# An antibody Fv against a RelE/ParE family toxin

Our target is a bacterial toxin of the RelE/ParE family, the toxic component of a toxin-antitoxin system.

Here is its sequence: MYSLKLHDKVYDDLKVLDKALIVKIFKKLKQIQQSPKIGENLGNKNGMNLSGFKKVYLDKKRVRIVFEVQDSILTIYTIAIGQRDDMEVYKKAFDRL

And here is the antibody Fv we start from: VH: QVQLQESGPGLVKPSETLSLTCTVSGFSINDYDLHWVRQAPGKGLEWLGVIWNNGETYYNTPFTSRLTISVDTSKNQFSLKLSSVTAADTAVYYCARGWGRGGFHWGQGTLVTVSS VL: EIVLTQSPDFQSVTPKEKVTITCRASQSVYRALHWYQQKPDQSPKLLIKHASKLESGIPSRFSGSGSGTDFTLTINSLEAEDAATYYCQQILKQPFTFGQGTKLEIK

In silico complex, binder last:
Amino acid sequence: MYSLKLHDKVYDDLKVLDKALIVKIFKKLKQIQQSPKIGENLGNKNGMNLSGFKKVYLDKKRVRIVFEVQDSILTIYTIAIGQRDDMEVYKKAFDRL
Amino acid sequence: QVQLQESGPGLVKPSETLSLTCTVSGFSINDYDLHWVRQAPGKGLEWLGVIWNNGETYYNTPFTSRLTISVDTSKNQFSLKLSSVTAADTAVYYCARGWGRGGFHWGQGTLVTVSS
Amino acid sequence: EIVLTQSPDFQSVTPKEKVTITCRASQSVYRALHWYQQKPDQSPKLLIKHASKLESGIPSRFSGSGSGTDFTLTINSLEAEDAATYYCQQILKQPFTFGQGTKLEIK
Repeated sequence: MYSLKLHDKVYDDLKVLDKALIVKIFKKLKQIQQSPKIGENLGNKNGMNLSGFKKVYLDKKRVRIVFEVQDSILTIYTIAIGQRDDMEVYKKAFDRL
Repeated sequence: QVQLQESGPGLVKPSETLSLTCTVSGFSINDYDLHWVRQAPGKGLEWLGVIWNNGETYYNTPFTSRLTISVDTSKNQFSLKLSSVTAADTAVYYCARGWGRGGFHWGQGTLVTVSS
Repeated sequence: EIVLTQSPDFQSVTPKEKVTITCRASQSVYRALHWYQQKPDQSPKLLIKHASKLESGIPSRFSGSGSGTDFTLTINSLEAEDAATYYCQQILKQPFTFGQGTKLEIK
């Protein structure tokens, strides 16, 4: 089971969400922590090196979770809400490096 | 123990295709990003390209028309082909393993000379 | 393309002196910058990763600092075995690039 870490700015991502959605998100994080291979691998995105990053969807693709798996540590970089372009979410995670 | 070893012909004739194989041990090539770098005699390091963990490739601009990087998962190997070589392609060629934004694990390097 | 410019290109040094090598990036690479040592006829050897983290097995006389665009490699009491060429590398945005190299020789 991987150690779970949240990027400091993820707390800001969570603050704008209702409690029911937060509960769903943390259930998903626990699932990822047990089996991080369920995420879709990111590599290069428009020249940005996101190697080691993965994403998953939640709530009919309205929630995107971007995380990095390294050395048995699972770090959540971004939790994005709404029907956004995937590239916006990738750039948000990249800017949090 | 992570190891990478380049193999292939040390001499290639002009206009032909330079072909190298990197054999790895201590890790699965499916789990990492795989790079090629070269160094002409007396010169600096030149990054050639990568095959990302997800199978996508990117080749440095001068090589986009001539370079191919591929993997053979069953042999735990990846390869480089550089077409239409000239004397300017004479260099030591390195394969390397990358992950995330971390440093490379390098192969031993192999000299390829392009000469008639 | 992110250009990495090292300074100096070449330095002739006396053992036990402190040596400083700089690397300037043409745009921010955050901390995605690495330093390598290369001796003649050898593969590059990773010294410093992520700007400032010493690689396992590397002597503590080596250190790195910086973030963003300005980075420094320091050798705090040069030994004869440190005569080599040093390269910085960014791996934040492709194409990935190396600095042009800094050659250290013993006087």

The site centres on a target loop running from Asn41 to Gly52. Beside it lie strand residues, including Phe53 and Glu68, and a helical stretch from Phe94 to Arg96, followed by Leu97.

Antibody residues carry HC for the heavy chain or LC for the light chain, and unlabelled residues belong to the target. Numbering is sequential along each chain. All the structures and binding effects are computed estimates, untested by experiment. We build each variant on the best design so far, the reference, and compare the two.

## The light chain, between loop and helix

We begin in CDR-L3 with LC p.Gln94Arg, which in the modelled complex binds about as favorably as the reference. Like glutamine, arginine lies against Asn44 and Gly47 and shares a backbone hydrogen bond with Gly47. It adds a hydrogen bond to Asn44, to no evident benefit, so glutamine stays.

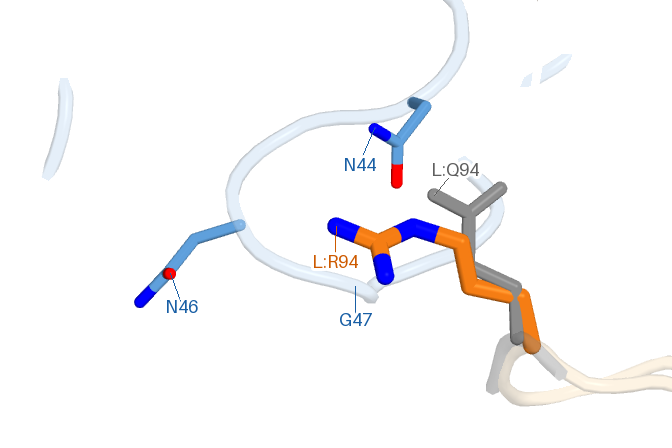
LC p.Gln94Arg near target Asn44, Asn46 and Gly47, with the old side chain gray, the new one orange and the target residues blue. Only one of the repeated predictions is pictured each time, with dashes for its possible hydrogen bonds; the text counts only contacts that most of the models share.

With LC p.Tyr30Lys, in CDR-L1, the predicted strength of binding grows greatly. Tyrosine rests against Leu97; lysine keeps that contact and hydrogen bonds to the backbone of Asp95. Elsewhere, HC Trp52 picks up Gly43. The end of a helix exposes carbonyl oxygens, which plausibly suit a flexible, positive side chain. This becomes our reference.

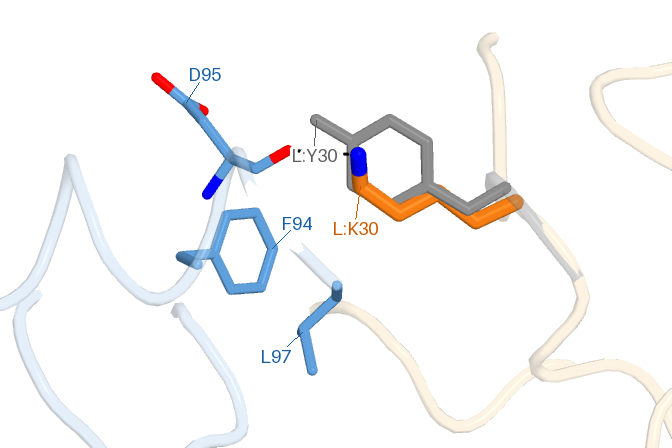
LC p.Tyr30Lys beside target Phe94, Asp95 and Leu97.

The CDR-L3 pair LC p.Ile91Asn + LC p.Lys93Tyr is expected to improve binding. Their contacts are unchanged: LC Asn91 keeps a backbone hydrogen bond to Asn49, and LC Tyr93 still meets Phe94. A polar side chain may suit the loop, or a ring may suit Phe94, but we cannot separate the effects. We carry both forward.

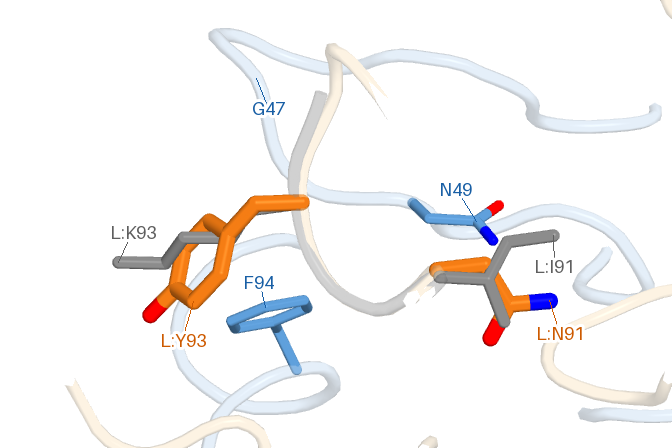
LC p.Ile91Asn + LC p.Lys93Tyr with target Gly47, Asn49 and Phe94.

Basically, LC p.Tyr93Arg moves predicted binding neither up nor down. Arginine leans on Phe94 as tyrosine does, which suggests that an aromatic ring is optional here. We keep tyrosine.

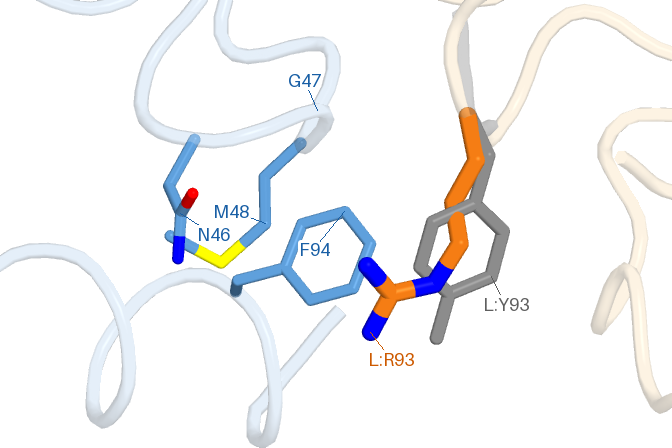
LC p.Tyr93Arg among target Asn46, Gly47, Met48 and Phe94.

It seems that LC p.Leu92Tyr, placed in the reference, is inconsequential for computed binding. The backbone bond with Asn49 and the contact with Phe94 survive. LC Tyr93 gains contacts with Asn46 and Gly47 while LC Lys30 loses Leu97, so gains and losses may cancel. Leucine stays.

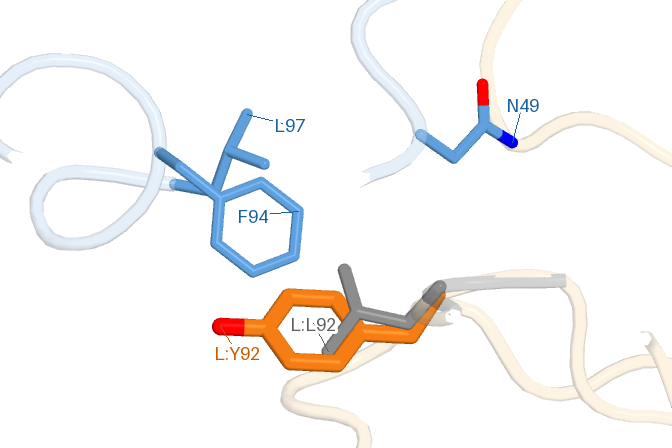
LC p.Leu92Tyr with target Asn49, Phe94 and Leu97.

## Both chains along the target loop

For HC p.Asp31Glu + LC p.Leu92Val, predicted affinity is lower than the reference's. Neither acid holds a steady target contact from CDR-H1, and valine retains leucine's partners, Asn49 and Phe94. However, LC Lys30 loses its bond to Asp95, and HC Arg101 leaves Phe53. The cost may therefore be indirect, and we keep neither mutation.

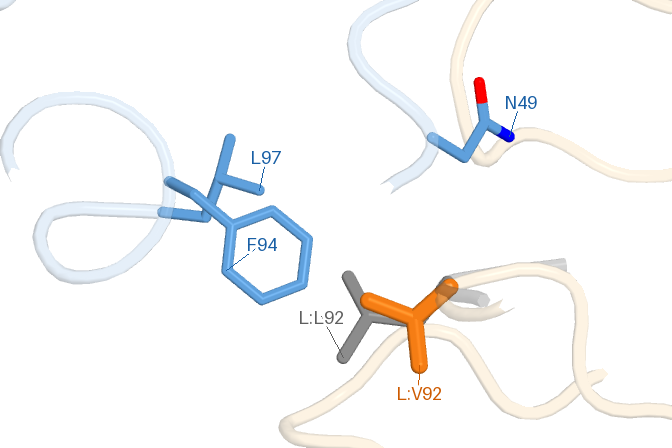
LC p.Leu92Val with target Asn49, Phe94 and Leu97.

In the modelled complex, HC p.Asn53Ile + LC p.Asn91Tyr binds far less favorably than the reference. The isoleucine, in CDR-H2, still touches Asn41, and the tyrosine retains the backbone bond to Asn49. But in CDR-H3, HC Gly100 and HC Arg101 lose their hydrogen bonds to Asn49, and the arginine finds Gln70 and Tyr77. Perhaps the pair displaces CDR-H3. We set it aside.

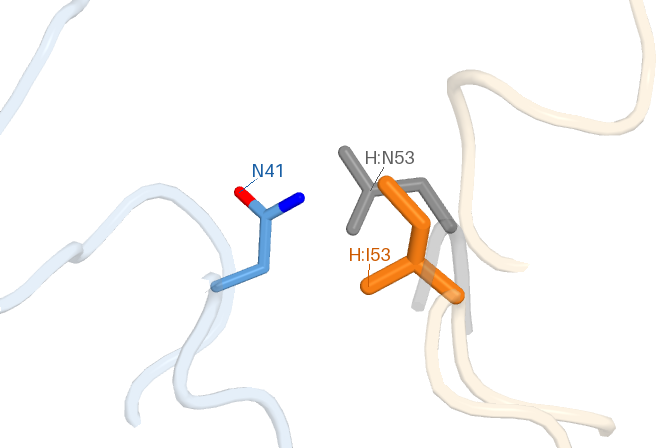
HC p.Asn53Ile beside target Asn41.

With HC p.Asp33Gln + HC p.Trp99Asn, the computed strength of binding shrinks. Glutamine preserves the hydrogen bond from CDR-H1 to Ser51, whereas asparagine, in CDR-H3, gives up tryptophan's contact with Gly52. Lost packing is a reasonable suspect, although a charge disappears too. The reference stands.

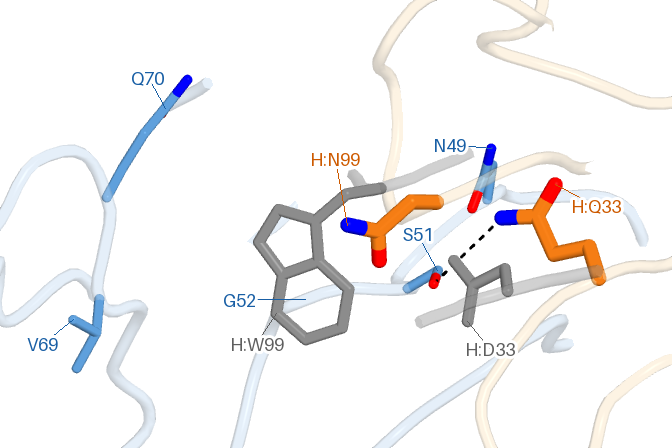
HC p.Asp33Gln + HC p.Trp99Asn with target Asn49, Ser51, Gly52, Val69 and Gln70.

HC p.Asp33Glu + LC p.Tyr93Arg is expected to leave binding much as it is. The longer acid still bonds to Ser51, and arginine again lies against Phe94. Each apparently does its predecessor's job, and neither is adopted.

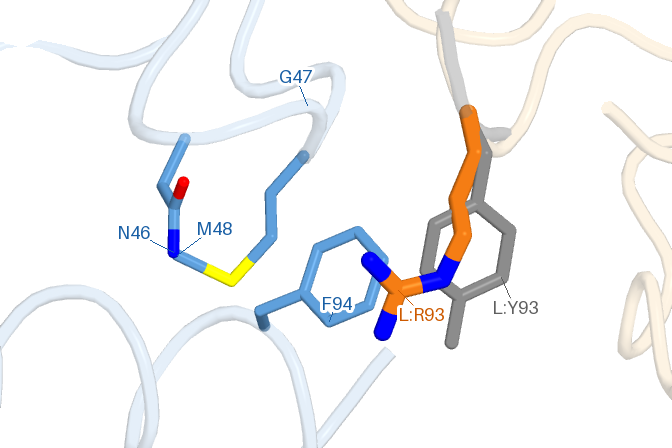
LC p.Tyr93Arg near target Asn46, Gly47, Met48 and Phe94.

HC p.Glu56Asp pushes predicted binding essentially nowhere. This CDR-H2 glutamate only grazes Asn44, and the shorter aspartate has no lasting contact, so there is probably little to lose. Glutamate stays.

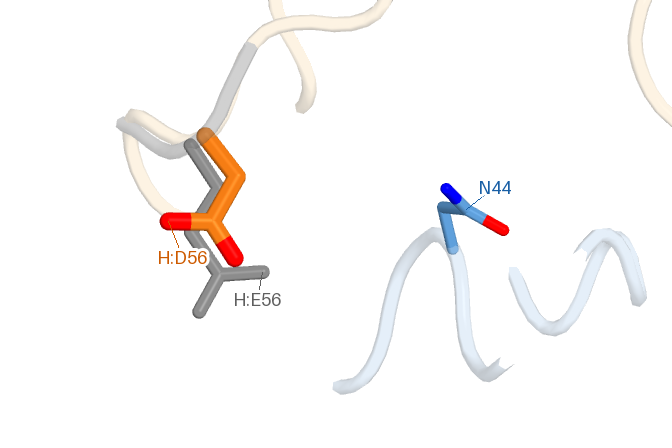
HC p.Glu56Asp near target Asn44.

Placed in the reference, HC p.Asp33Ser + HC p.Asn53Ile appears highly unfavorable to modelled binding. Serine loses the hydrogen bond to Ser51, presumably for lack of reach, and isoleucine now only brushes Asn41. Both variants containing this isoleucine fare badly, but neither tests it alone. We drop the pair.

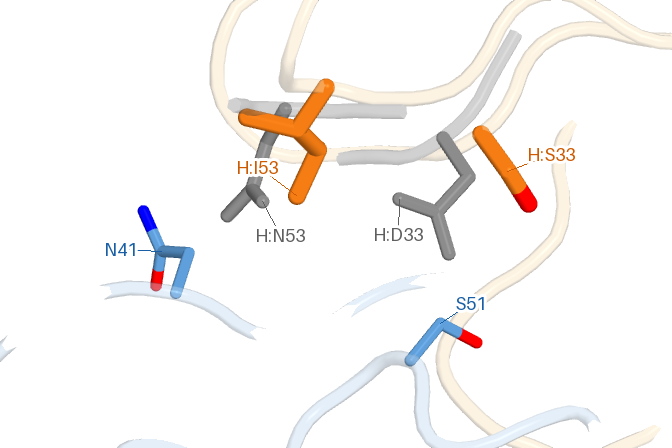
HC p.Asp33Ser + HC p.Asn53Ile with target Asn41 and Ser51.

For HC p.Asp33Glu alone, predicted affinity is similar to the reference's. Either carboxylate hydrogen bonds to Ser51, so there seems to be room for the extra methylene. We retain aspartate.

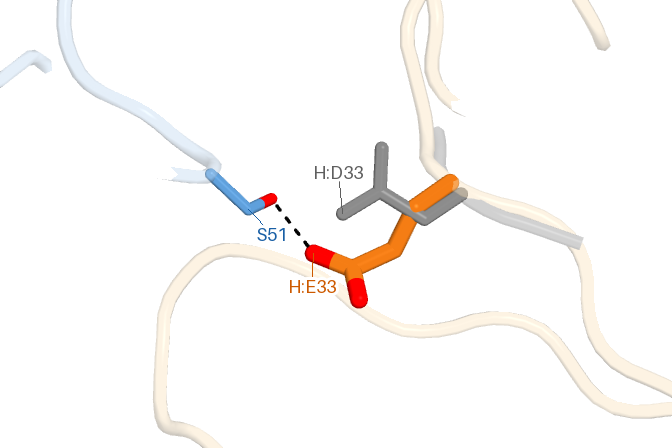
HC p.Asp33Glu beside target Ser51.

In the computed complex, HC p.Arg101Leu + LC p.Leu92Pro binds far less favorably than the reference. Arginine bonds to the backbone of Asn49 and Ser51, rests against Phe53 and Leu97, and forms a salt bridge with Glu68. Leucine in its place offers only packing, against Asn49 and Leu97.

Proline preserves the light chain's contacts with Asn49 and Phe94, while CDR-H2 loses some of its hold on the loop. The missing polar network is the likeliest explanation, though proline's rigidity could contribute. Neither mutation goes forward.

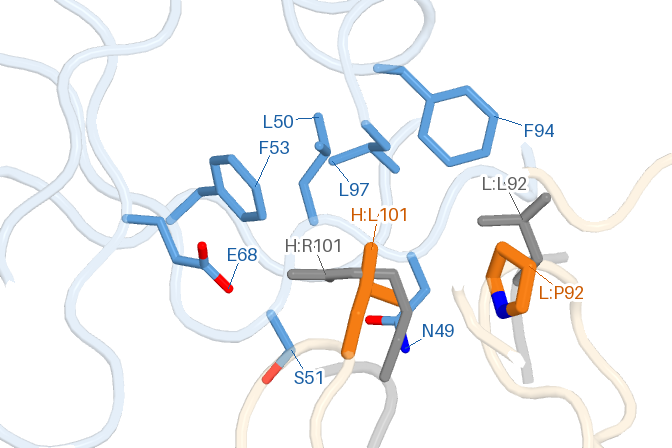
HC p.Arg101Leu + LC p.Leu92Pro with target Asn49, Ser51, Phe53, Glu68, Phe94 and Leu97.

With HC p.Asn54Gly, the predicted strength of binding persists. This CDR-H2 asparagine touches Asn41 and bonds to its backbone, and glycine does neither. Neighbouring HC Asn53 forms its own hydrogen bond to Asn41, which may compensate. The reference is unchanged.

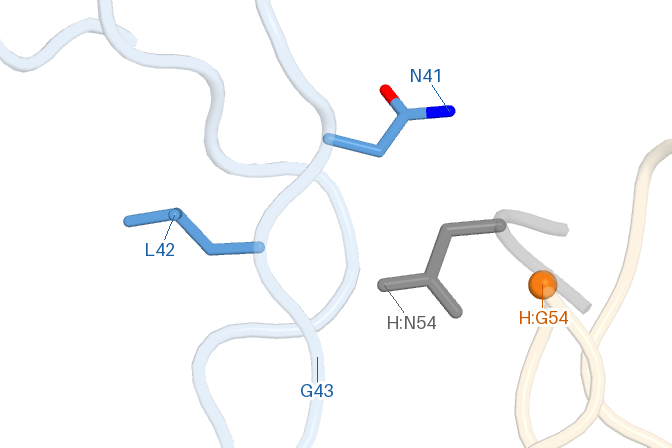
HC p.Asn54Gly near target Asn41, Leu42 and Gly43.

HC p.Trp99Leu is expected to weaken binding. The contact with Gly52 disappears, as does the backbone bond from HC Gly100 to Ser51. Glycine leaves the target backbone open to a broad, flat ring, and neither leucine nor the earlier asparagine covers it. Size and shape seem to matter beyond hydrophobicity, and tryptophan stays.

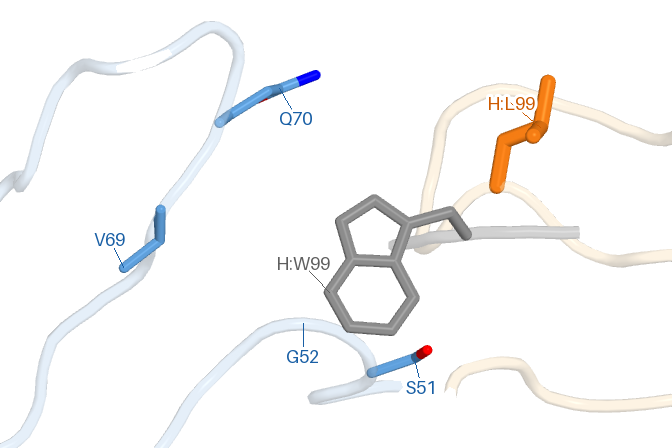
HC p.Trp99Leu with target Ser51, Gly52, Val69 and Gln70.

## CDR-L3 and CDR-H3 at the flanks of the site

Back in CDR-L3, LC p.Gln94Thr pushes predicted binding upward. Threonine gives up glutamine's contacts with Asn49, keeps the backbone bond with Gly47, and adds a hydrogen bond to Asn44 while still resting against it. Arginine also makes that bond, without benefit, in the starting design. The advantage may therefore lie in threonine's compact, branched shape or in its changed surroundings. This is our new reference.

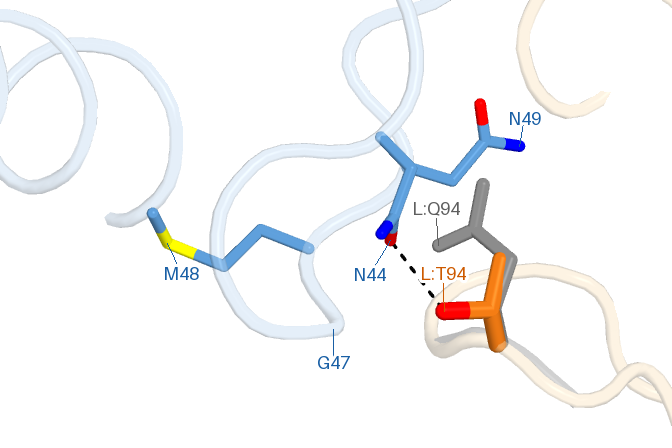
LC p.Gln94Thr with target Asn44, Gly47, Met48 and Asn49.

It seems that HC p.Gly102Asp makes little difference to computed binding. This CDR-H3 glycine has no stable target partner, and aspartate merely skims Gln70, probably too lightly to matter. Glycine stays.

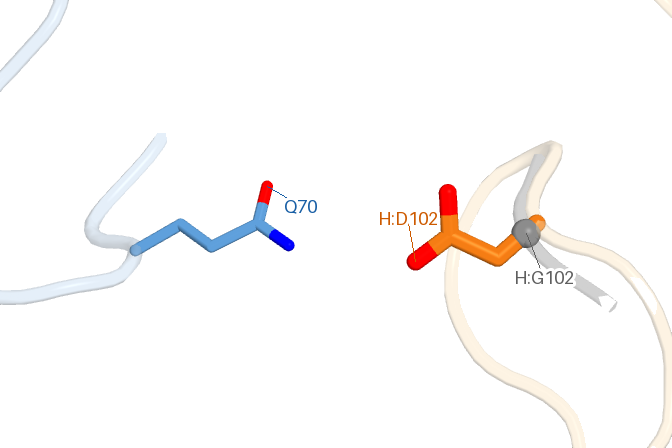
HC p.Gly102Asp near target Gln70.

## The interface as a whole

Our best design carries LC p.Tyr30Lys + LC p.Ile91Asn + LC p.Lys93Tyr + LC p.Gln94Thr. It is predicted to bind far better than the start, and its interface is modelled with confidence.

Here is its sequence: VH: QVQLQESGPGLVKPSETLSLTCTVSGFSINDYDLHWVRQAPGKGLEWLGVIWNNGETYYNTPFTSRLTISVDTSKNQFSLKLSSVTAADTAVYYCARGWGRGGFHWGQGTLVTVSS VL: EIVLTQSPDFQSVTPKEKVTITCRASQSVKRALHWYQQKPDQSPKLLIKHASKLESGIPSRFSGSGSGTDFTLTINSLEAEDAATYYCQQNLYTPFTFGQGTKLEIK

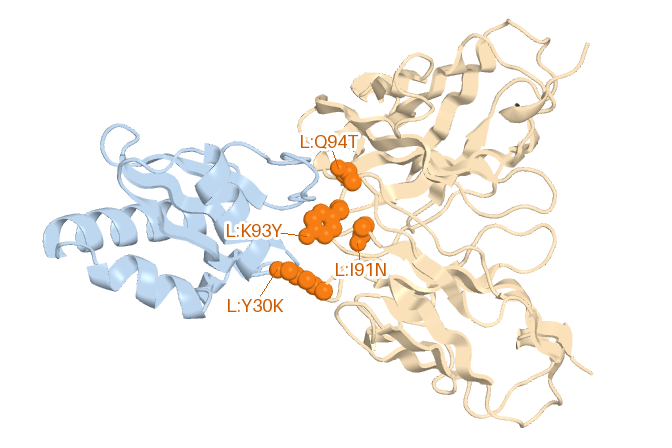
The whole final complex, with the target pale blue, the binder pale orange and the side chains that differ from the start as orange spheres.

So what does this target want? On the light chain, the predictions favor LC Lys30, a positive hydrogen bond donor at the end of the helix, and LC Thr94, a compact polar residue beside Asn44. They favor LC Asn91 and LC Tyr93 as a pair, within a loop that holds Asn49 and Gly47 through its backbone. Against Phe94 there is some freedom: leucine or tyrosine serves at LC position 92, and tyrosine or arginine at LC position 93.

On the heavy chain, they favor keeping the broad ring of HC Trp99 over Gly52, an acid of either length at HC position 33 for Ser51, and HC Arg101 linking the target loop to Glu68. HC Trp52 and LC Phe96 also line that loop, though no variant tests them. HC positions 54, 56 and 102 tolerate the changes tried.

The predictions argue against shrinking HC Trp99. With less certainty, because these mutations come in pairs, they also discourage serine at HC position 33, isoleucine at HC position 53, leucine at HC position 101, tyrosine at LC position 91, and valine or proline at LC position 92.